# Reading a minibinder interface on NHL repeat containing 4

Our target is NHL repeat containing 4, from Boreoeutheria, and the sequence we use may be a single domain of it. The site consists mostly of strands, rich in hydrophobic residues, together with neighboring loops.

Here is the target: MLGLEGPCWVGPGPDGGLAVSEEFGDVWLFGSACQPLGSLGVLKGHAFGNPAGVCTDVEGSVIVADEQGRRVTLFPRAREPVCLVSEGLGRPLGVACAPQGQLVVADAGDGCIKVYQYHSEPA

And here is the starting minibinder, 93 residues long: GPSGPPQERPLPPEFFSEEVRIVYLLGHLLDPDDPNRLVVVVIYRFRGGGDHHDAREFHQRYFLIDVAADTLREIEPVPEARAEADRAIDLLN

Predicted structure:
Amino acid sequence: MLGLEGPCWVGPGPDGGLAVSEEFGDVWLFGSACQPLGSLGVLKGHAFGNPAGVCTDVEGSVIVADEQGRRVTLFPRAREPVCLVSEGLGRPLGVACAPQGQLVVADAGDGCIKVYQYHSEPA
Amino acid sequence: GPSGPPQERPLPPEFFSEEVRIVYLLGHLLDPDDPNRLVVVVIYRFRGGGDHHDAREFHQRYFLIDVAADTLREIEPVPEARAEADRAIDLLN
């Protein structure tokens, strides 16, 4: 069930489940009972380079850092994927979202955390 | 898109070594009304670390990012952030 061997990233998935990034592969989704729900590559027609860190926002959208693709992509439940960050990333590995609309990216290429603001009041 | 350039803060270089694998990041606001002070919890494991005990233990280190002061420093665990991190670790096993 959770016999994860070798490098992979795990994070919370939608509805209390899990999301698992497969090195140089796909992002697999599991329900709260660990039942397989499919993959983002198949369900959304998305080609990952090397998916790494994953997280899920309050809306149930899955956010994935793609280390090789050098981008962070949002995967909403019922809509097409949305690229959140596509420039300025060296090797995005870790990703987290905070409740107030912040996106945190651990970038191994630059050796730093990058914090993005999406819910800023000034537009 | 994001409302401006990202705030960048170096992490200790050991997090990017071959011996450590970051498995989860958690962001937590000390004050929900102050997005400028963000606690980041780095949850990690050691890669191929000897026995199963070391490879199965999750470790946590806590950092405070102050966006206005442009600083990052390691801090002691924050109770609410620790509770969130412990819940996330339960999901990871």

All structures are modeled, and every verdict on binding is a prediction drawn from those models, with nothing measured. Each design makes replacements in the best binder so far, which we call the template, and is compared with it.

## 1. R9F

R9F is predicted to be beneficial. In the binder's first strand, Arg9 makes a backbone hydrogen bond with target Ile113. Phenylalanine keeps that bond and also rests against target Val115, so the gain plausibly comes from covering a hydrophobic side chain. This design becomes the template.

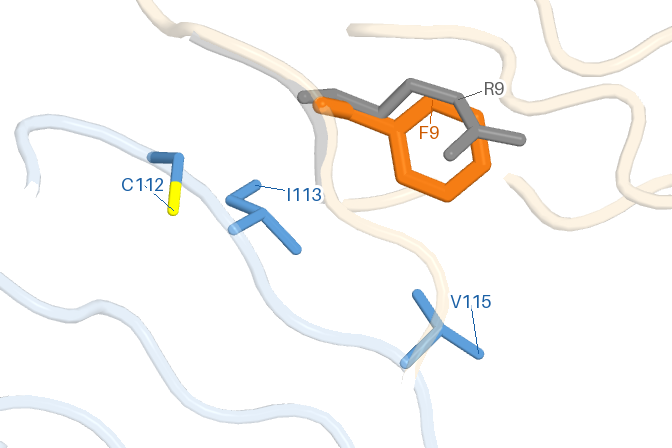
R9F beside target Cys112, Ile113 and Val115, with the old side chain gray, the new one orange and target residues blue. Each close-up shows one of several predicted models, with close polar atoms joined by dashes; the text goes by what most predictions agree on, which may be fewer bonds.

## 2. G27A+L91F

Together, G27A+L91F are predicted to be advantageous. Gly27, in the binder's second strand, only grazes the target, whereas alanine sets a methyl group against target Ala98. In the binder's helix, position 91 meets target Leu18 before and after. We cannot divide the credit, and both replacements go forward.

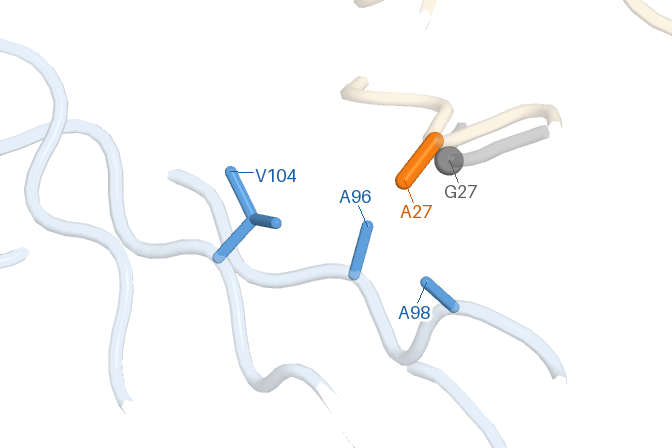
G27A with target Ala96, Ala98 and Val104.

## 3. P35Q

The loop replacement P35Q is predicted to be neutral. Like proline, glutamine touches target Gln100 and bonds through its backbone to target Gln102. It adds a hydrogen bond to Gln100, which may merely replace one with water. The template stays.

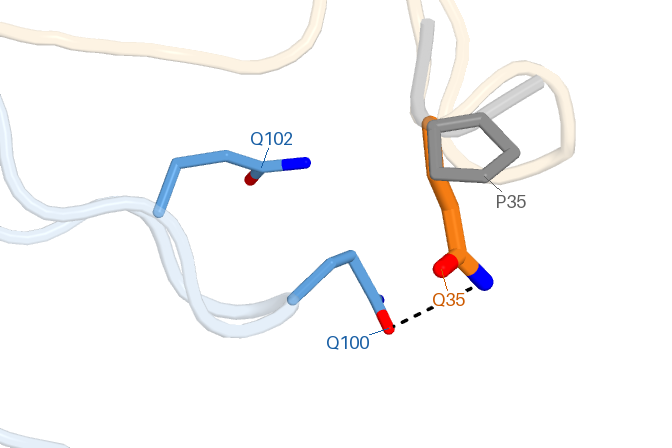
P35Q near target Gln100 and Gln102.

## 4. L11R

L11R is predicted to be damaging. From a binder loop, Leu11 lies against target Ile113 and shares a backbone hydrogen bond with target Gly111. Arginine holds no lasting contact, suggesting that a charge fits this hydrophobic spot poorly and dislodges the backbone too. We keep leucine.

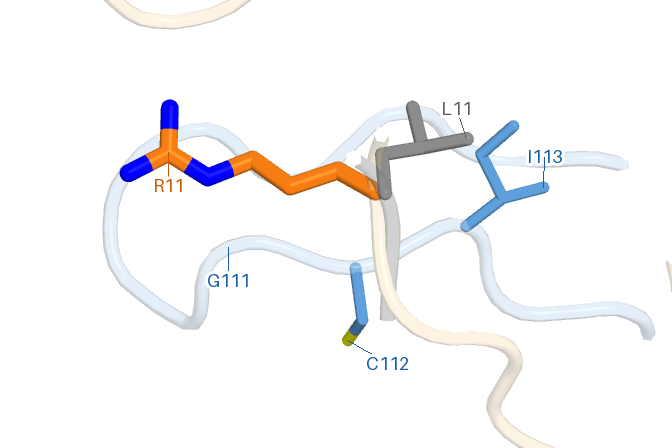
L11R with target Gly111, Cys112 and Ile113.

## 5. L11F

At the same position, L11F is predicted to be tolerated. Phenylalanine preserves both of leucine's interactions and reaches target Cys112. Other contacts come and go, with binder Leu25 leaving target Val104 and Ala106. Hydrophobic character seems to count more than size here, and the template is unchanged.

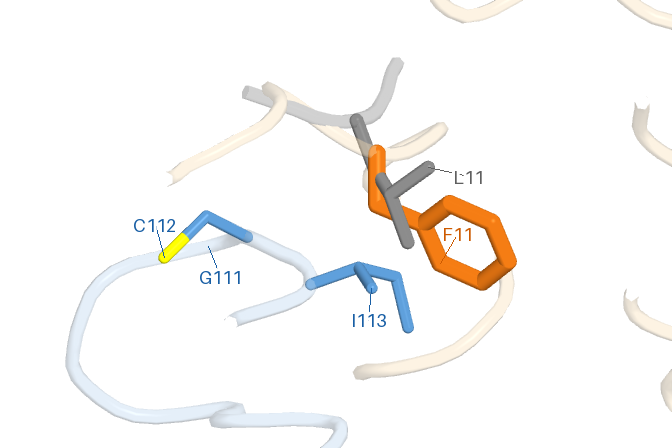
L11F beside target Gly111, Cys112 and Ile113.

## 6. L92V

In the binder's helix, L92V is predicted to be neutral. Valine is shorter than leucine but still reaches target Val10, so either hydrophobic side chain apparently serves. Leucine remains in the template.

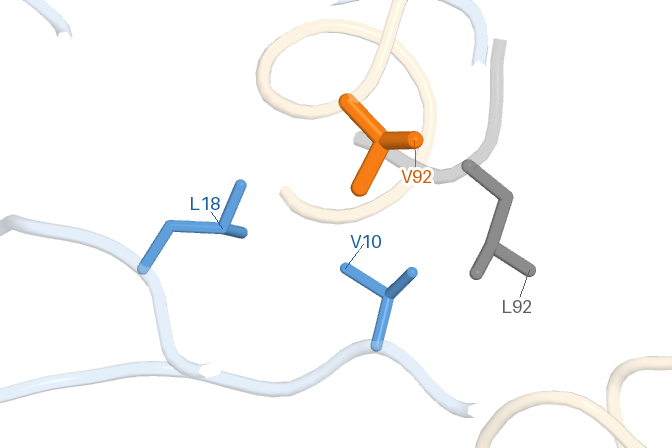
L92V near target Val10 and Leu18.

## 7. F9Y+Y24F

The pair F9Y+Y24F is predicted to be tolerated. Binder Tyr9 retains the contacts with target Ile113 and Val115. In the second strand, binder Tyr24 only brushes the target, while phenylalanine settles against target Val10, Gly11 and Pro12. The closer fit brings the pair no net advantage, and neither is adopted.

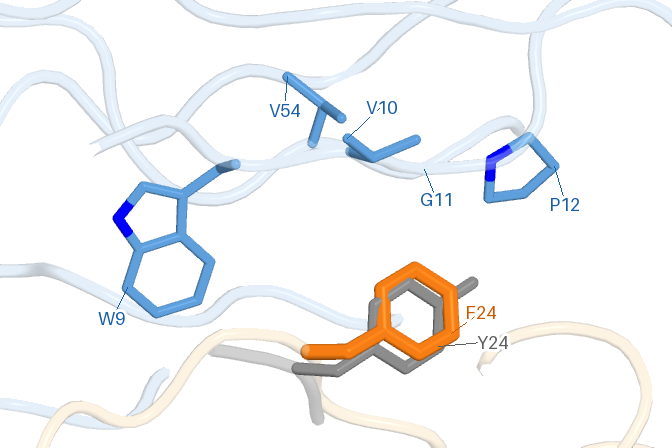
Y24F with target Trp9, Val10, Gly11, Pro12 and Val54.

## 8. F9A+L29Y

F9A+L29Y is predicted to be deleterious. Binder Ala9 keeps its backbone bond but cannot reach target Val115. Binder Leu29 touches target Pro99 and Gln100; tyrosine spreads further and hydrogen bonds to target Gln100 and Gln102, while binder Pro35 loses its own bond to Gln102. A cost for removing the ring at position 9 would agree with design 1, but either replacement could be responsible. We discard both.

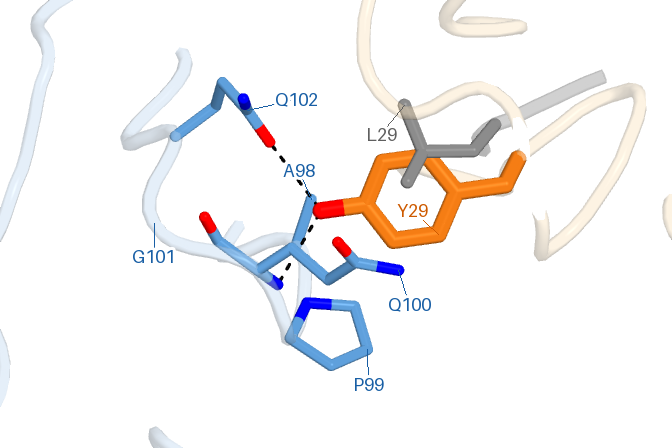
L29Y alongside target Ala98 through Gln102.

## 9. S3T

Near the binder's amino terminus, S3T is predicted to be neutral. Threonine maintains serine's backbone hydrogen bond with target Gln117 and adds contact with target His119. That addition at the edge of the site seems to matter little, so serine stays.

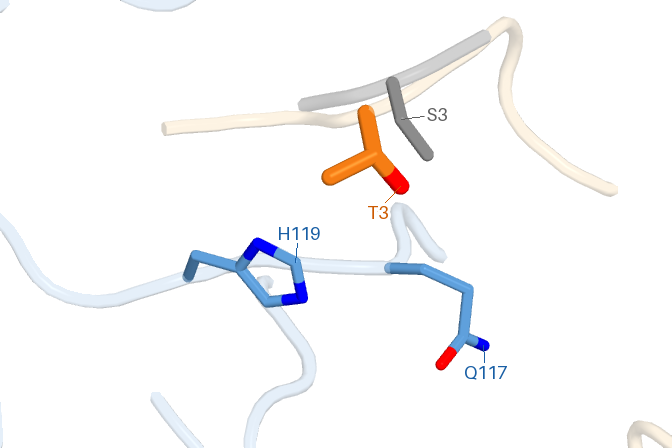
S3T with target Gln117 and His119.

## 10. F16W

F16W is predicted to be tolerated. Phe16, in a binder loop, lies on target Ala108 and Gly111. Tryptophan also covers target Asp107 and Cys112 and hydrogen bonds to the Gly111 backbone. The contacts do not explain why this brings no gain. We retain phenylalanine.

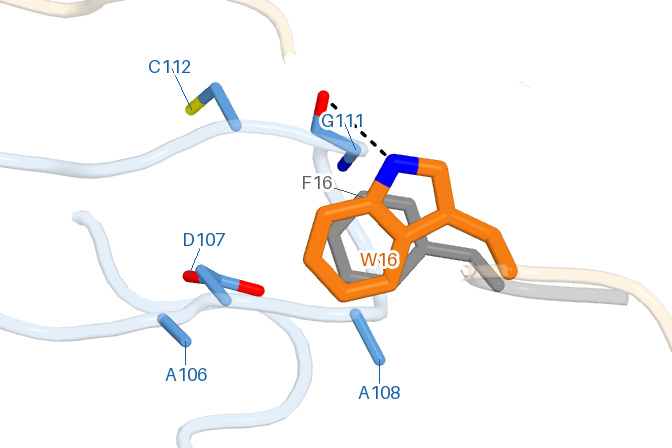
F16W among target Ala106, Asp107, Ala108, Gly111 and Cys112.

## 11. R45I

In the binder's third strand, R45I is predicted to be neutral. Neither side chain engages the target consistently, which is probably why removing the charge makes little difference. The template stands.

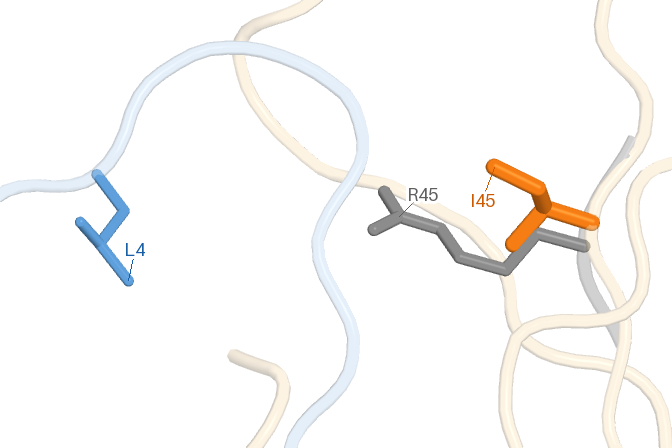
R45I shown with target Leu4.

## 12. S3D+I22L

The combination S3D+I22L is predicted to be tolerated. Binder Asp3 keeps the backbone bond with target Gln117 and adds hydrogen bonds to target His119. Binder Leu22 leans on target Trp9, which isoleucine scarcely reaches. Contacts lost by binder Pro2, Leu25 and Leu29 may offset these additions, and the pair is set aside.

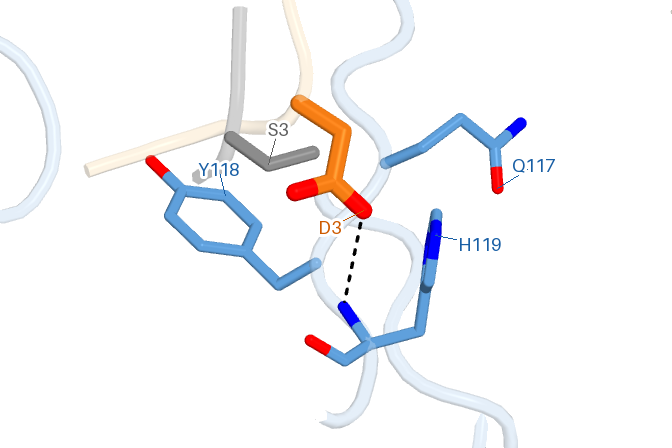
S3D beside target Gln117, Tyr118 and His119.

## 13. S3T+L11F

S3T+L11F is predicted to be neutral, as each replacement is alone. Both positions keep their backbone bonds, and again binder Thr3 gains target His119 while binder Phe11 gains target Cys112. We see no sign that they reinforce each other, so the template stays.

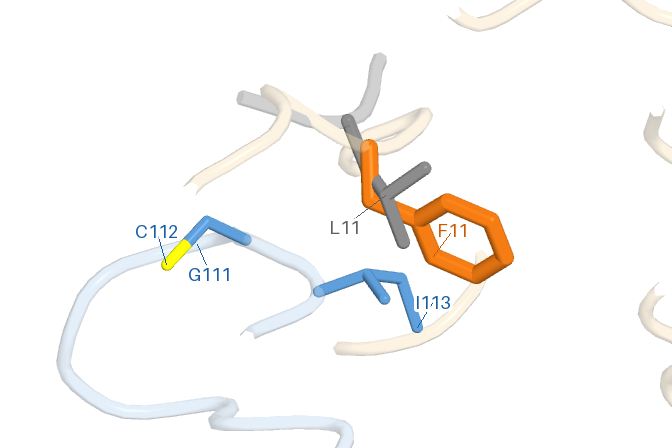
L11F, in the paired design, with target Gly111, Cys112 and Ile113.

## 14. Y24S

Y24S is predicted to be strongly advantageous. Tyrosine only skims the target from Trp9 to Pro12, whereas serine touches target Val10 and hydrogen bonds to its backbone. The neighbors engage too: binder Arg21 meets target Pro7, binder Val23 forms a backbone bond with target Val10, and binder Leu26 meets target Pro12.

A reasonable inference is that a small polar residue lets the two strands lie together better than either tyrosine or phenylalanine does. The Val23 bond is unlikely to be the whole reason, since it also appears in designs 5 and 13. This is our new template.

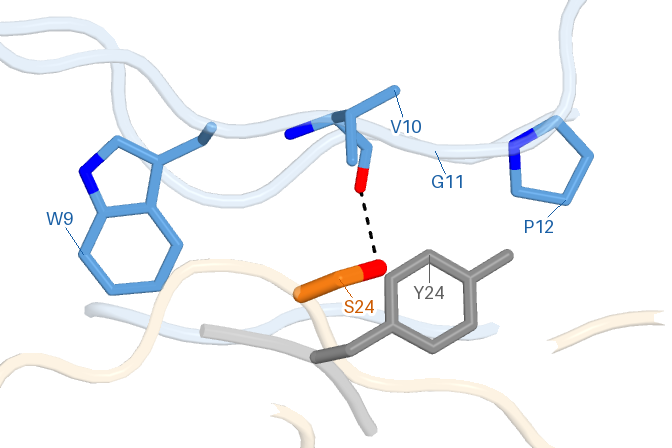
Y24S with target Trp9, Val10, Gly11 and Pro12.

## 15. V67L

V67L, in a binder loop, is predicted to be tolerated. The longer leucine rests on target Val115, which valine hardly contacts. Binder Phe9 already lies on that residue, perhaps leaving little to gain. We keep valine.

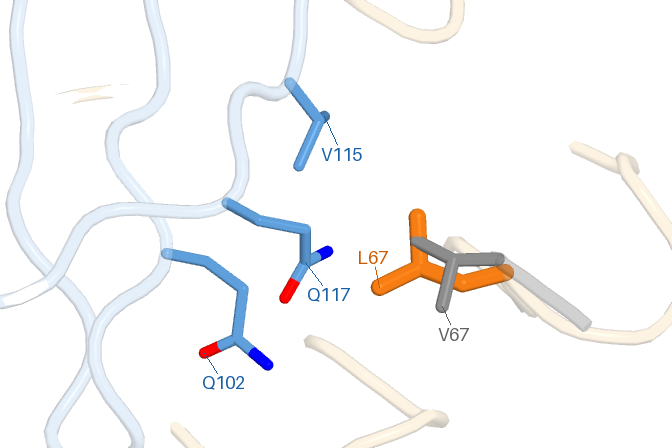
V67L near target Gln102, Val115 and Gln117.

## 16. I22L+A88I

I22L+A88I is predicted to be beneficial. Binder position 22 contacts target Trp9 either way. In the helix, binder Ala88 just grazes target Val10, while isoleucine fits against both Val10 and target Gly11. That added hydrophobic contact is a plausible explanation, although A88I is never tested alone. Both replacements enter the template.

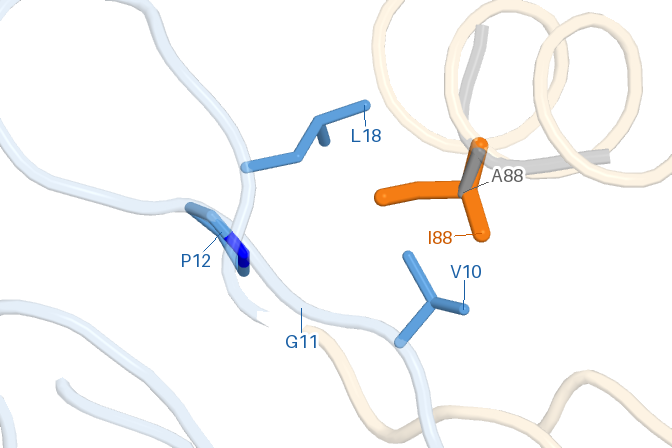
A88I with target Val10, Gly11, Pro12 and Leu18.

## 17. Q7K+L29P

Together, Q7K+L29P are predicted to be neutral. Binder position 7 bonds with target Val115 through its backbone, which lysine supplies just as glutamine does. At binder position 29, proline trades contact with target Gln100 for target Pro99. Neither replacement is carried forward.

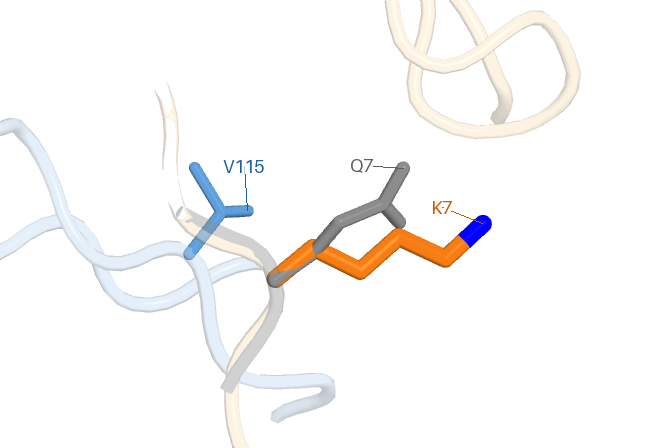
Q7K beside target Val115.

## 18. P32L+F91A

P32L+F91A is predicted to be tolerated. Binder loop position 32 stays at the fringe of target Gln100. Binder Phe91 nestles among target Val10, Leu18, Val20, Phe30 and Cys34, and alanine gives up nearly all of that. The contacts do not explain the absence of a penalty, a reminder that a well-surrounded residue need not be essential. The template is unchanged.

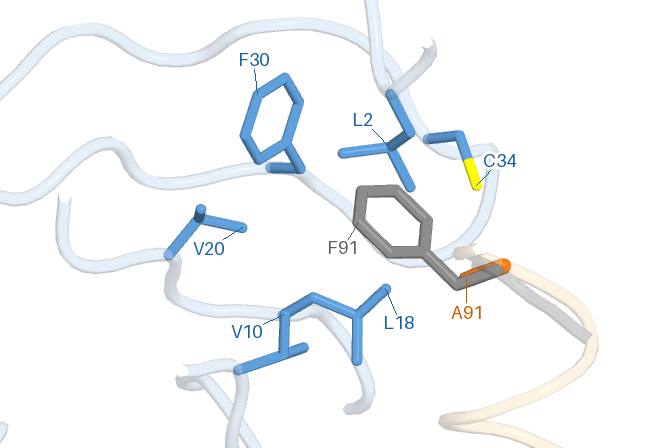
F91A among target Leu2, Val10, Leu18, Val20, Phe30 and Cys34.

## What the predictions favor

The best overall is design 16, which carries R9F+I22L+Y24S+G27A+A88I+L91F. It is predicted to be strongly advantageous relative to the start, and its interface is modeled with confidence.

Its sequence is: GPSGPPQEFPLPPEFFSEEVRLVSLLAHLLDPDDPNRLVVVVIYRFRGGGDHHDAREFHQRYFLIDVAADTLREIEPVPEARAEADRIIDFLN

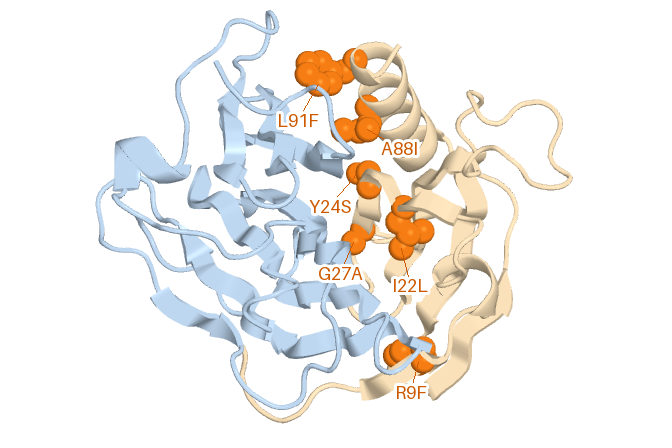
The whole final complex, with the target pale blue, the binder pale orange and side chains that differ from the start as orange spheres.

The predictions favor a binder that pairs its backbone with two stretches of this target. Binder positions 1, 3, 7, 9 and 11 follow the target from His119 back to Gly111. Along this run, they favor an aromatic ring at 9, over target Val115, and leucine or phenylalanine at 11, against target Ile113. Binder positions 3 and 7 accept each polar side chain tried.

The other stretch surrounds target Val10, where the largest predicted gain comes from a small, hydrogen-bonding serine at binder position 24. The favored design surrounds this pairing with hydrophobic contacts: binder Leu22 on target Trp9, and binder Ile88, Phe91 and Leu92 on target Val10, though the ring at 91 appears dispensable. Further along, binder Leu25 covers target Gly94 to Ala96, and binder Ala27 meets target Ala98.

The predictions argue against arginine at binder position 11, a bulky ring at 24, and alanine at 9 combined with tyrosine at 29. They offer little reward for extra contacts from binder loop positions 3, 16, 35 and 67, and favor side chains that let the strands pair while covering the hydrophobic surface beside them.